The target was a DUF3006 family protein from Halobacteria.

Target sequence: MPETYTAVLDRFEESTAVLLLEQDGEQVEEMNVARDMLPRAGRHQDAIFELEISDETVSLRYREQDTEQRRTDAQSRFDRLSTELPDERSGTE

Starting antibody Fv, with heavy (HC) and light (LC) chains each numbered sequentially: VH: QVQLQQSAAELARPGASVKMSCKASGYRFRFHKMHWIKQRPGQGLEWIGYILPLFGYTEYNQKFRDKTTLTADKSSSTAYMQLSSLTSEDSAVYYCARGDSKDLVFDYWGQGTLVTVSA VL: QAVVTQESALTTSPGETVTLTCRSSTGAITESNGANWVQEKPDHLFTGLIGGTSNLMPGVPARFSGSLIGDKAALTITGAQTEDEAIYFCALLIGNNWVFGGGTKLTVL

Computed backbone of the complex, before any changes:
Amino acid sequence: MPETYTAVLDRFEESTAVLLLEQDGEQVEEMNVARDMLPRAGRHQDAIFELEISDETVSLRYREQDTEQRRTDAQSRFDRLSTELPDERSGTE
Amino acid sequence: QVQLQQSAAELARPGASVKMSCKASGYRFRFHKMHWIKQRPGQGLEWIGYILPLFGYTEYNQKFRDKTTLTADKSSSTAYMQLSSLTSEDSAVYYCARGDSKDLVFDYWGQGTLVTVSA
Amino acid sequence: QAVVTQESALTTSPGETVTLTCRSSTGAITESNGANWVQEKPDHLFTGLIGGTSNLMPGVPARFSGSLIGDKAALTITGAQTEDEAIYFCALLIGNNWVFGGGTKLTVL
């Protein structure tokens, strides 16, 4: 069976992208890849990729929908917390 | 425990090529940069370049681009450096060193491979 | 072509605090240069000490620390020990290249 990881872009350092590898929702490793190996749409912090490694192939695929879902979930949690505080501007709706 | 074991010393004539190895253990070789560094007697250290083994991506110091070829074999966790068209200027000790980001670069080093180029 | 300059030699005594410096010909050293400090002991034994200016590598004694002082990167040994006698190199990321200094030979008498 191929090894599979979720990879989250943490940062760029010059020509290198630093990805945080996750399994079962837990960060398990850092991985470096060339910036140019990433599709242009995924060259931003928090972009989500699927990494598959087999004996004969390696693939790193950008997951646009997962990236937006994780961003949307984080924003929704923030908006709910802001609405619960009496003197803060509401982020509900 | 992280270990980098380099191949034995090389004696070569001008114009020849040599290929040396750096076998890694104790970490996930394929996910991390492997750097190569040159040390000539009485000289400091010169950075040659690195390889990212998973996809075979390389970066070179421009000074060494036409002199060196970096490769890696993920299945044996071994990085390679080939020096071509050898001259006396290539006589040096060559090191592999692990490192990824500016925060943790050159943390573990191999023992070095001595290359002697003699007419 | 960037040049990284270090003191050629320094002498200290056991228990003393000593600071080694690293300067770049391209200007003031910042965090983006990722200053690294590497120790060379006899028989070509290289060990990483500090990365990213101030990050102590695992297993390195706490007496070693890294910082930026003015325009320079610095390695400080607080309470030097006789086994700290070695050559110390700094390395800076300048553009896409790592550039090593010439090394400082530290003698502990």
């Amino acid at each position: 069976m191929p090894e599979t990881y979720t990879a989250v872009l943490d940062r760029f350092e010059e020509s290198t992208a630093v990805l945080l590898l996750e399994q079962d929702g837990e960060q398990v490793e850092e991985m470096n890849v060339a910036r140019d190996m990433l599709p242009r749409a995924g060259r931003h912090q928090d972009a989500i990729f699927e990494l598959e490694i087999s004996d004969e192939t390696v693939s790193l695929r950008y997951r646009e929908q997962d990236t937006e879902q994780r961003r949307t979930d984080a924003q929704s949690r923030f908006d709910r917390l802001s609405t619960e505080l009496p003197d803060e501007r509401s982020g509900t709706e | 425990q992280v270990q980098l074991q380099q191949s034995a010393a090389e004696l070569a004539r001008p114009g020849a090529s040599v290929k040396m190895s750096c076998k890694a253990s104790g970490y996930r070789f394929r996910f991390h940069k492997m750097h190569w560094i040159k040390q000539r007697p009485g000289q400091g250290l010169e950075w040659i370049g690195y390889i990212l083994p998973l996809f075979g991506y390389t970066e070179y110091n421009q000074k060494f681009r036409d002199k060196t070829t970096l490769t890696a074999d993920k299945s044996s966790s071994t990085a390679y450096m080939q020096l071509s068209s050898l001259t006396s200027e290539d006589s040096a000790v060559y090191y592999c060193a692990r490192g990824d980001s500016k925060d943790l670069v050159f943390d573990y080093w191999g023992q070095g491979t001595l290359v002697t180029v003699s007419a | 072509q960037a040049v990284v300059t270090q003191e050629s030699a320094l002498t200290t005594s056991p228990g003393e605090t000593v600071t080694l410096t690293c300067r770049s010909s391209t200007g003031a050293i910042t965090e983006s240069n990722g200053a690294n400090w590497v120790q060379e002991k006899p028989d070509h034994l290289f060990t990483g000490l500090i990365g990213g200016t101030s990050n102590l590598m695992p297993g390195v004694p706490a007496r070693f620390s890294g910082s930026l002082i003015g325009d320079k990167a610095a390695l400080t040994i607080t309470g030097a020990q006789t086994e700290d006698e070695a050559i110390y190199f700094c390395a800076l990321l300048i553009g896409n290249n790592w550039v090593f200094g010439g090394g400082t030979k530290l003698t502990v008498l």

Nothing here was measured: every structure and outcome is a computed prediction.

The first candidate mutated HC phenylalanine 31 to tyrosine and HC aspartate 100 to glutamate, and was expected to be a far weaker binder than the start, which remained the incumbent. HC Phe31 had nestled among target Tyr5, Leu21, Glu29, Met31 and Ile53, while HC Asp100 only grazed target Asn32. The candidate could not be placed reliably. A hydroxyl may have been costly in that largely hydrophobic patch, though either mutation could have been responsible.

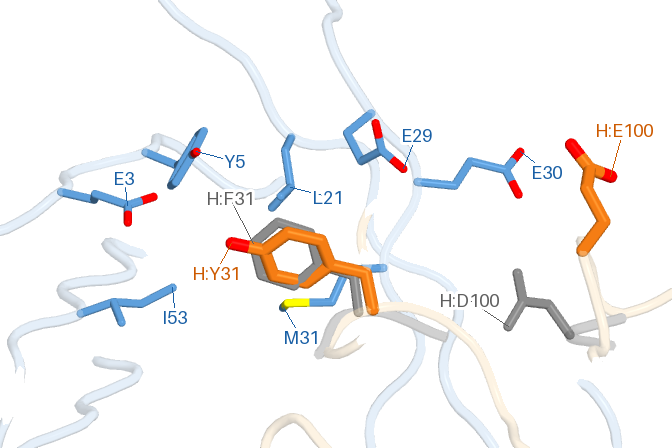
HC phenylalanine 31 to tyrosine and aspartate 100 to glutamate, laid onto the earlier pose, with old side chains gray, new ones orange, and target residues including Tyr5, Leu21 and Ile53 blue. Throughout, dashed lines are the polar contacts of just the one model drawn; the discussion ignores those that don't recur across predictions.

HC tyrosine 57 to threonine with LC tryptophan 98 to glutamate was predicted to be advantageous, and became the incumbent. HC Tyr57 had rested on target Ala34, whereas the smaller threonine met target Met37. LC position 98 made no lasting contact in either form. Target Met31 lost HC Phe31 but gained HC Leu52 and Leu54, a hydrophobic repacking that perhaps outweighed the hydrogen bonds lost to target Thr16 and Asn32.

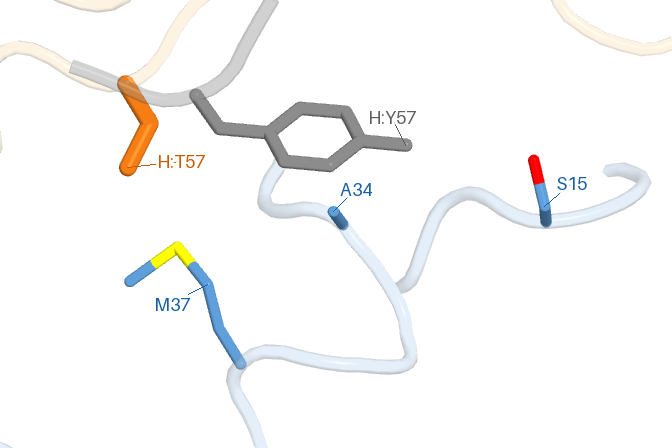
HC tyrosine 57 to threonine, with target Ser15, Ala34 and Met37.

Combining HC leucine 54 to phenylalanine with LC asparagine 96 to glutamine was predicted to destabilize the complex severely, and neither was kept. HC Leu54 had fitted against target Met31, Leu51, Ile53 and Val58, and LC Asn96 had hydrogen-bonded to target Ser15. No dependable pose emerged, so crowding by the larger side chains was only a possible explanation.

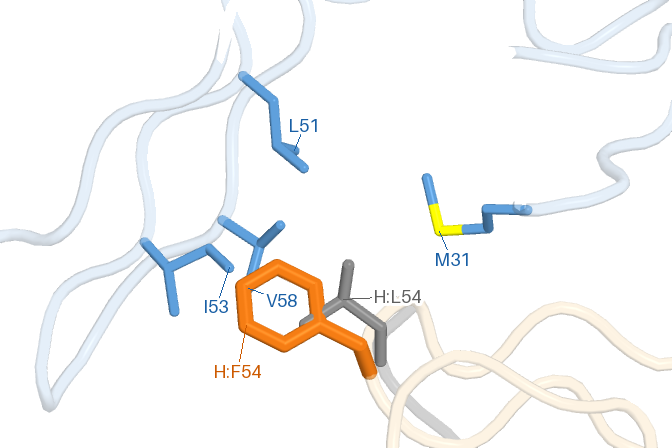
HC leucine 54 to phenylalanine, laid onto the earlier pose, with target Met31, Leu51, Ile53 and Val58.

A much weaker binder was expected from HC aspartate 103 to leucine with LC serine 32 to asparagine, so the incumbent stood. The leucine removed a negative charge close to target Glu13 but found no steady contact itself. LC Asn32 failed to keep the serine's hydrogen bond to target Glu14, and HC Lys102 let go of target Glu13. These losses apparently exceeded any relief from charge repulsion.

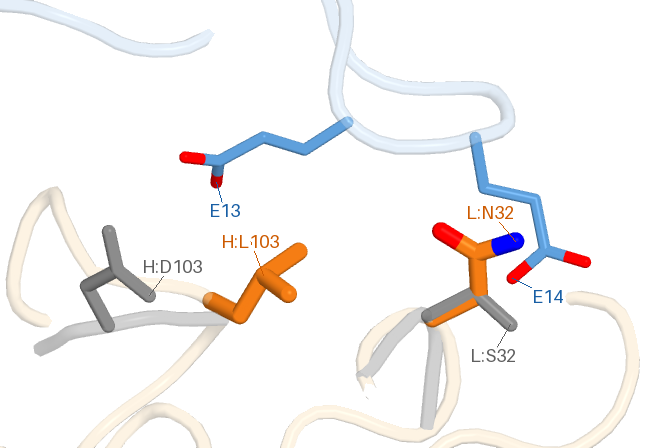
HC aspartate 103 to leucine and LC serine 32 to asparagine near target Glu13 and Glu14, with the old binder laid onto the new pose.

HC phenylalanine 31 to tryptophan, paired with HC leucine 54 to alanine, was predicted to be highly damaging and was discarded. The original residues had covered adjoining hydrophobic patches that shared target Ile53, and the candidate had no trustworthy pose. Tryptophan may have overfilled one patch, or alanine left the other bare.

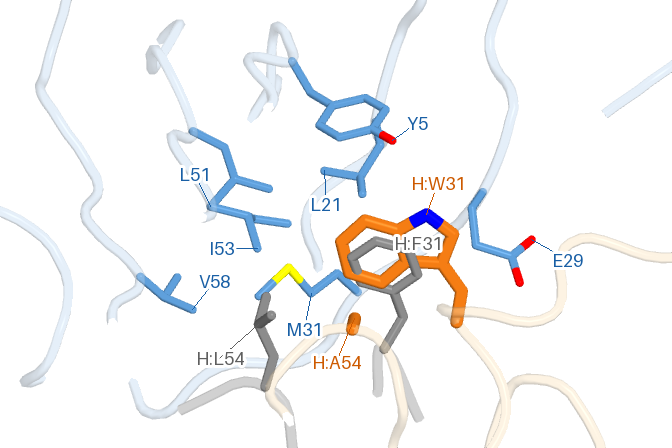
HC phenylalanine 31 to tryptophan and leucine 54 to alanine, with target Tyr5, Leu21, Ile53 and Val58.

The next candidate joined HC aspartate 100 to glutamate with LC glycine 95 to tyrosine, was predicted to destabilize the complex greatly, and was dropped. HC Asp100 had merely brushed target Asn32, LC Gly95 had no persistent partner, and the new binding arrangement was uncertain. Contacts did not explain the result; altered loop shapes were one possibility.

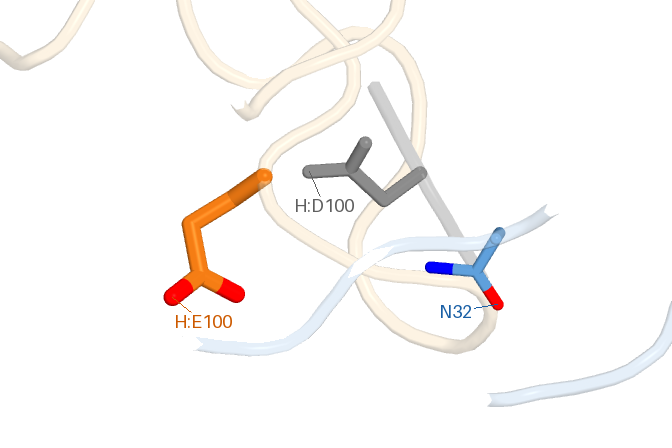
HC aspartate 100 to glutamate, laid onto the earlier pose beside target Asn32.

With HC lysine 33 to asparagine and HC leucine 104 to phenylalanine, the candidate was expected to be a stronger binder, and both mutations were carried forward. HC Lys33 had leaned on target Asn32, whereas the shorter amide hydrogen-bonded to that residue's backbone. HC position 104 had no steady contact before or after. HC Arg28 and LC Gly95 gained hydrogen bonds to target Val28 and Glu14, respectively, although others to target Glu13 and Ser15 disappeared. The asparagine's bond plausibly helped, but its effect was not isolated.

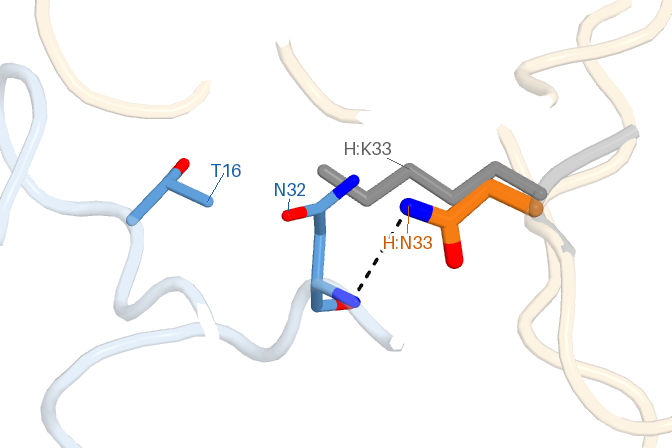
HC lysine 33 to asparagine, with target Thr16 and Asn32.

Mutating HC leucine 54 to methionine and HC glutamate 59 to phenylalanine was predicted to be very damaging, leaving the incumbent in place. Methionine retained target Met31, Ile53 and Val58 but lost Leu51, suggesting that branched leucine filled this patch better. HC Phe59 gave up the glutamate's contact with target Ala34, and HC Asn33 lost its hydrogen bond to the target backbone.

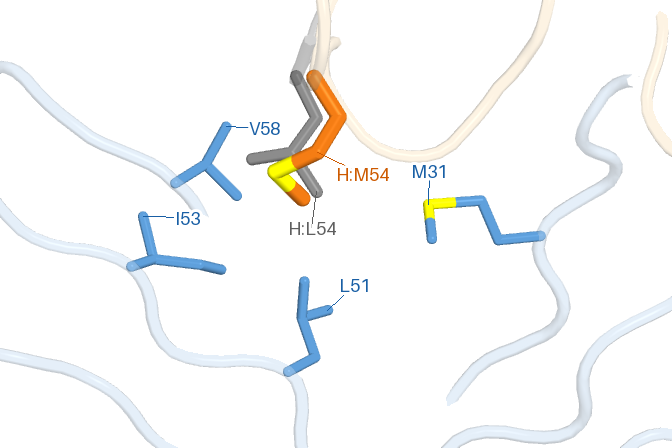
HC leucine 54 to methionine, with target Met31, Leu51, Ile53 and Val58.

HC tyrosine 50 to phenylalanine plus HC serine 101 to aspartate was expected to give a far weaker binder and was set aside. HC position 50 lost its faint contact with target Ala34, while HC position 101 shifted from target Glu30 to Asn32, and the HC Asn33 hydrogen bond vanished. Repulsion between the new carboxylate and target Glu30 may have driven that shift.

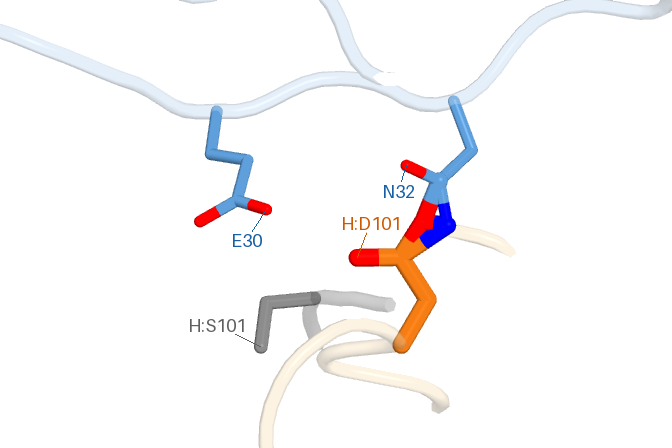
HC serine 101 to aspartate, with target Glu30 and Asn32.

HC threonine 57 to tyrosine, a reversion, came with LC glycine 34 to serine; the pair was predicted to stabilize the complex and became the incumbent. The restored ring spanned target Ala34 and Met37, where threonine had reached only the latter, and LC Ser34 lightly touched target Glu13. HC Phe104 settled against target Glu13 and Thr16, the HC Lys102 backbone bonded to target Arg11, and HC Asp103 no longer sat near target Glu13. Since swaps in both directions at HC position 57 accompanied gains, the partner mutations or surrounding residues probably mattered.

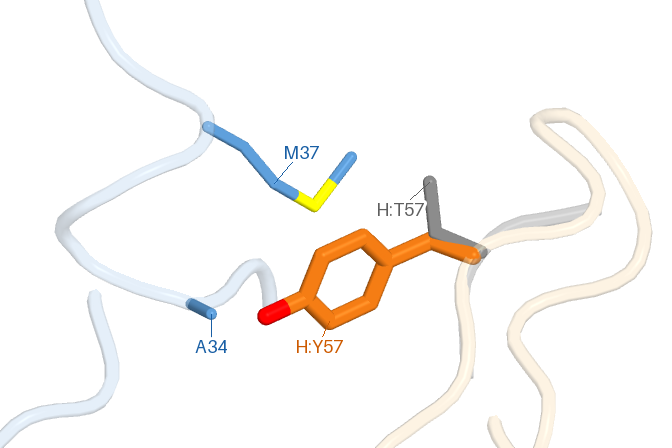
HC threonine 57 to tyrosine, with target Ala34 and Met37.

A candidate bearing LC serine 32 to tyrosine and LC leucine 93 to glutamine was expected to be a weaker binder and was not retained. LC Tyr32 only skimmed target Glu13 and Glu14, forfeiting the serine's hydrogen bond to the latter. LC Gln93 kept the leucine's contact with target Glu14 and bonded to Thr16, but lost Glu13, as did HC Phe104. The added polar contact seemingly fell short of compensating.

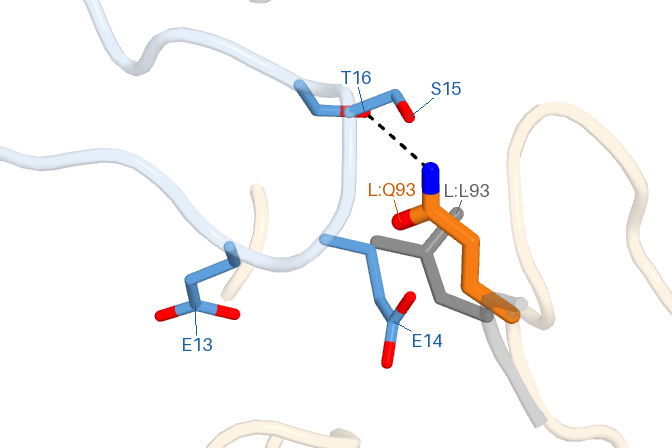
LC leucine 93 to glutamine, with target Glu13, Glu14, Ser15 and Thr16.

Strong destabilization was predicted for HC leucine 52 to valine with LC serine 34 to asparagine, and the incumbent held. Valine still touched target Met31 and added Asn32, while LC Asn34 lost the slight contact with target Glu13. Elsewhere, HC Tyr57 left target Met37, and HC Ser101 lost its packing on target Glu30 and backbone bond to Asn32. The harm may therefore have come through neighbouring residues.

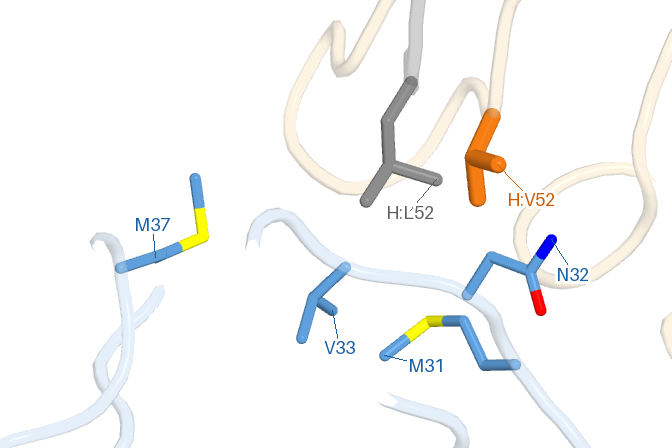
HC leucine 52 to valine, with target Met31, Asn32, Val33 and Met37.

Together, HC leucine 52 to phenylalanine and HC serine 101 to tyrosine were predicted to be severely damaging, and were rejected. HC Leu52 had lain against target Met31, and little HC Ser101 had tucked along target Glu30 to Asn32, hydrogen-bonding at both ends. Aromatic rings may not have fitted so near that strand, although no reliable pose was available to show it.

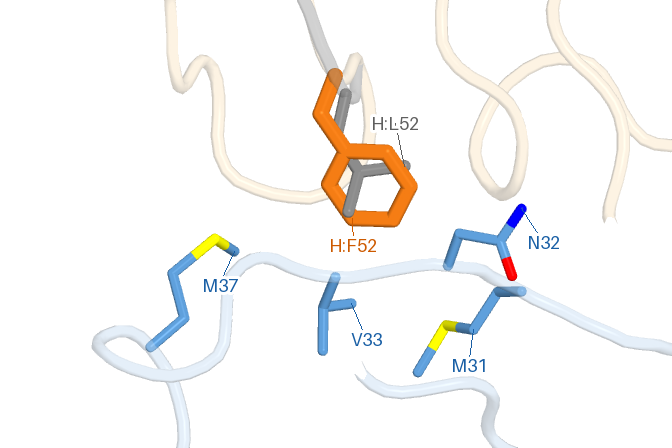
HC leucine 52 to phenylalanine, with target Met31, Asn32, Val33 and Met37.

HC phenylalanine 31 to tyrosine, this time with LC leucine 93 to glutamate, was expected to yield a much weaker binder and went no further. Its placement on the target was unresolved. HC Phe31 had occupied the patch around target Leu21, and LC Leu93 had contacted target Glu13 and Glu14. A buried hydroxyl and an acid placed beside other acids were both plausible liabilities.

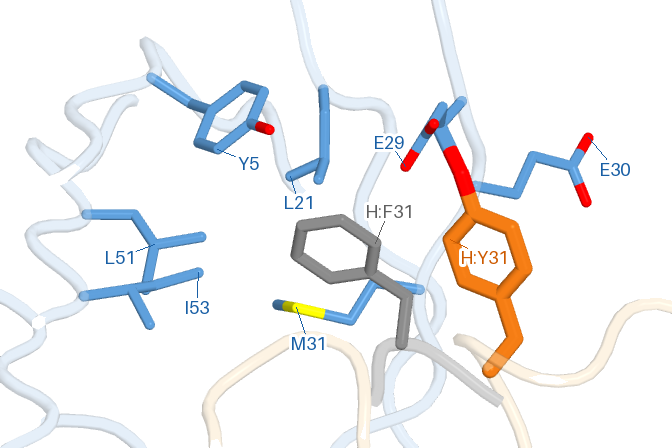
HC phenylalanine 31 to tyrosine, with target Tyr5, Leu21, Glu29 and Ile53.

The pairing of HC phenylalanine 104 to tyrosine and LC glycine 95 to aspartate was predicted to destabilize the complex sharply, and the incumbent stayed. HC Phe104 had covered target Glu13, Thr16, Val18 and Asn32, and the LC Gly95 backbone had bonded to target Glu14 and Ser15. Neither replacement held a steady contact. The hydroxyl may have lacked room, while aspartate could have strained the loop or repelled target Glu14.

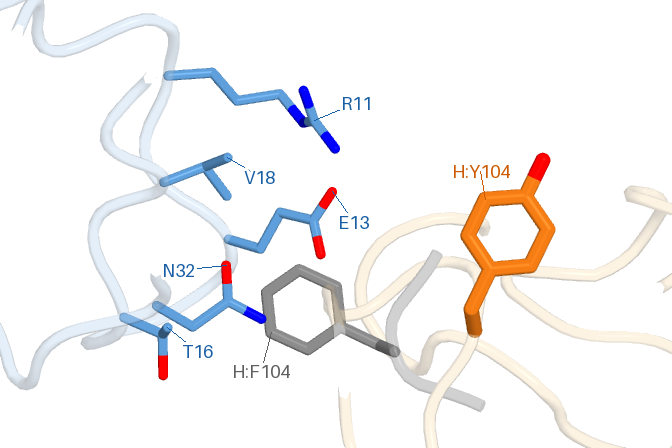
HC phenylalanine 104 to tyrosine, with target Arg11, Glu13, Thr16, Val18 and Asn32.

The best design overall carried HC lysine 33 to asparagine, HC leucine 104 to phenylalanine, LC glycine 34 to serine and LC tryptophan 98 to glutamate. It was expected to be a far stronger binder than the start, with a confidently modelled interface.

Final sequence: VH: QVQLQQSAAELARPGASVKMSCKASGYRFRFHNMHWIKQRPGQGLEWIGYILPLFGYTEYNQKFRDKTTLTADKSSSTAYMQLSSLTSEDSAVYYCARGDSKDFVFDYWGQGTLVTVSA VL: QAVVTQESALTTSPGETVTLTCRSSTGAITESNSANWVQEKPDHLFTGLIGGTSNLMPGVPARFSGSLIGDKAALTITGAQTEDEAIYFCALLIGNNEVFGGGTKLTVL

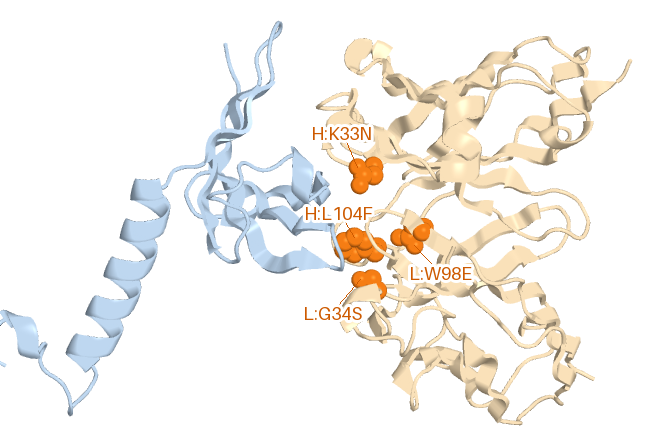
The whole final complex, with the target pale blue, the binder pale orange and side chains that differ from the start as orange spheres.

The predictions favored a closely fitted hydrophobic centre: HC Phe31 against target Tyr5, Leu21 and Ile53; HC Leu52 and Leu54 around target Met31; and aromatic HC Phe55 and Tyr57 by target Met37. HC Phe104 added a nonpolar ring over target Thr16 and Val18. At the acidic rim, HC Arg28 and Arg30 formed salt bridges to target Glu29 and Glu3, respectively. Small hydrogen-bonding residues were favored at HC Ser101, along target Glu30 to Asn32, and at LC Ser32 and Gly95, beside target Glu14.

The predictions disfavored resizing HC Leu52 or Leu54, adding hydroxyls to HC Phe31 or Phe104, enlarging those small residues, and introducing acids near target Glu13, Glu14 or Glu30. Because every mutation came with a partner, these preferences were inferred from pairs, but together they pointed to snug nonpolar side chains on the hydrophobic patches and compact, uncharged hydrogen-bond partners beside them.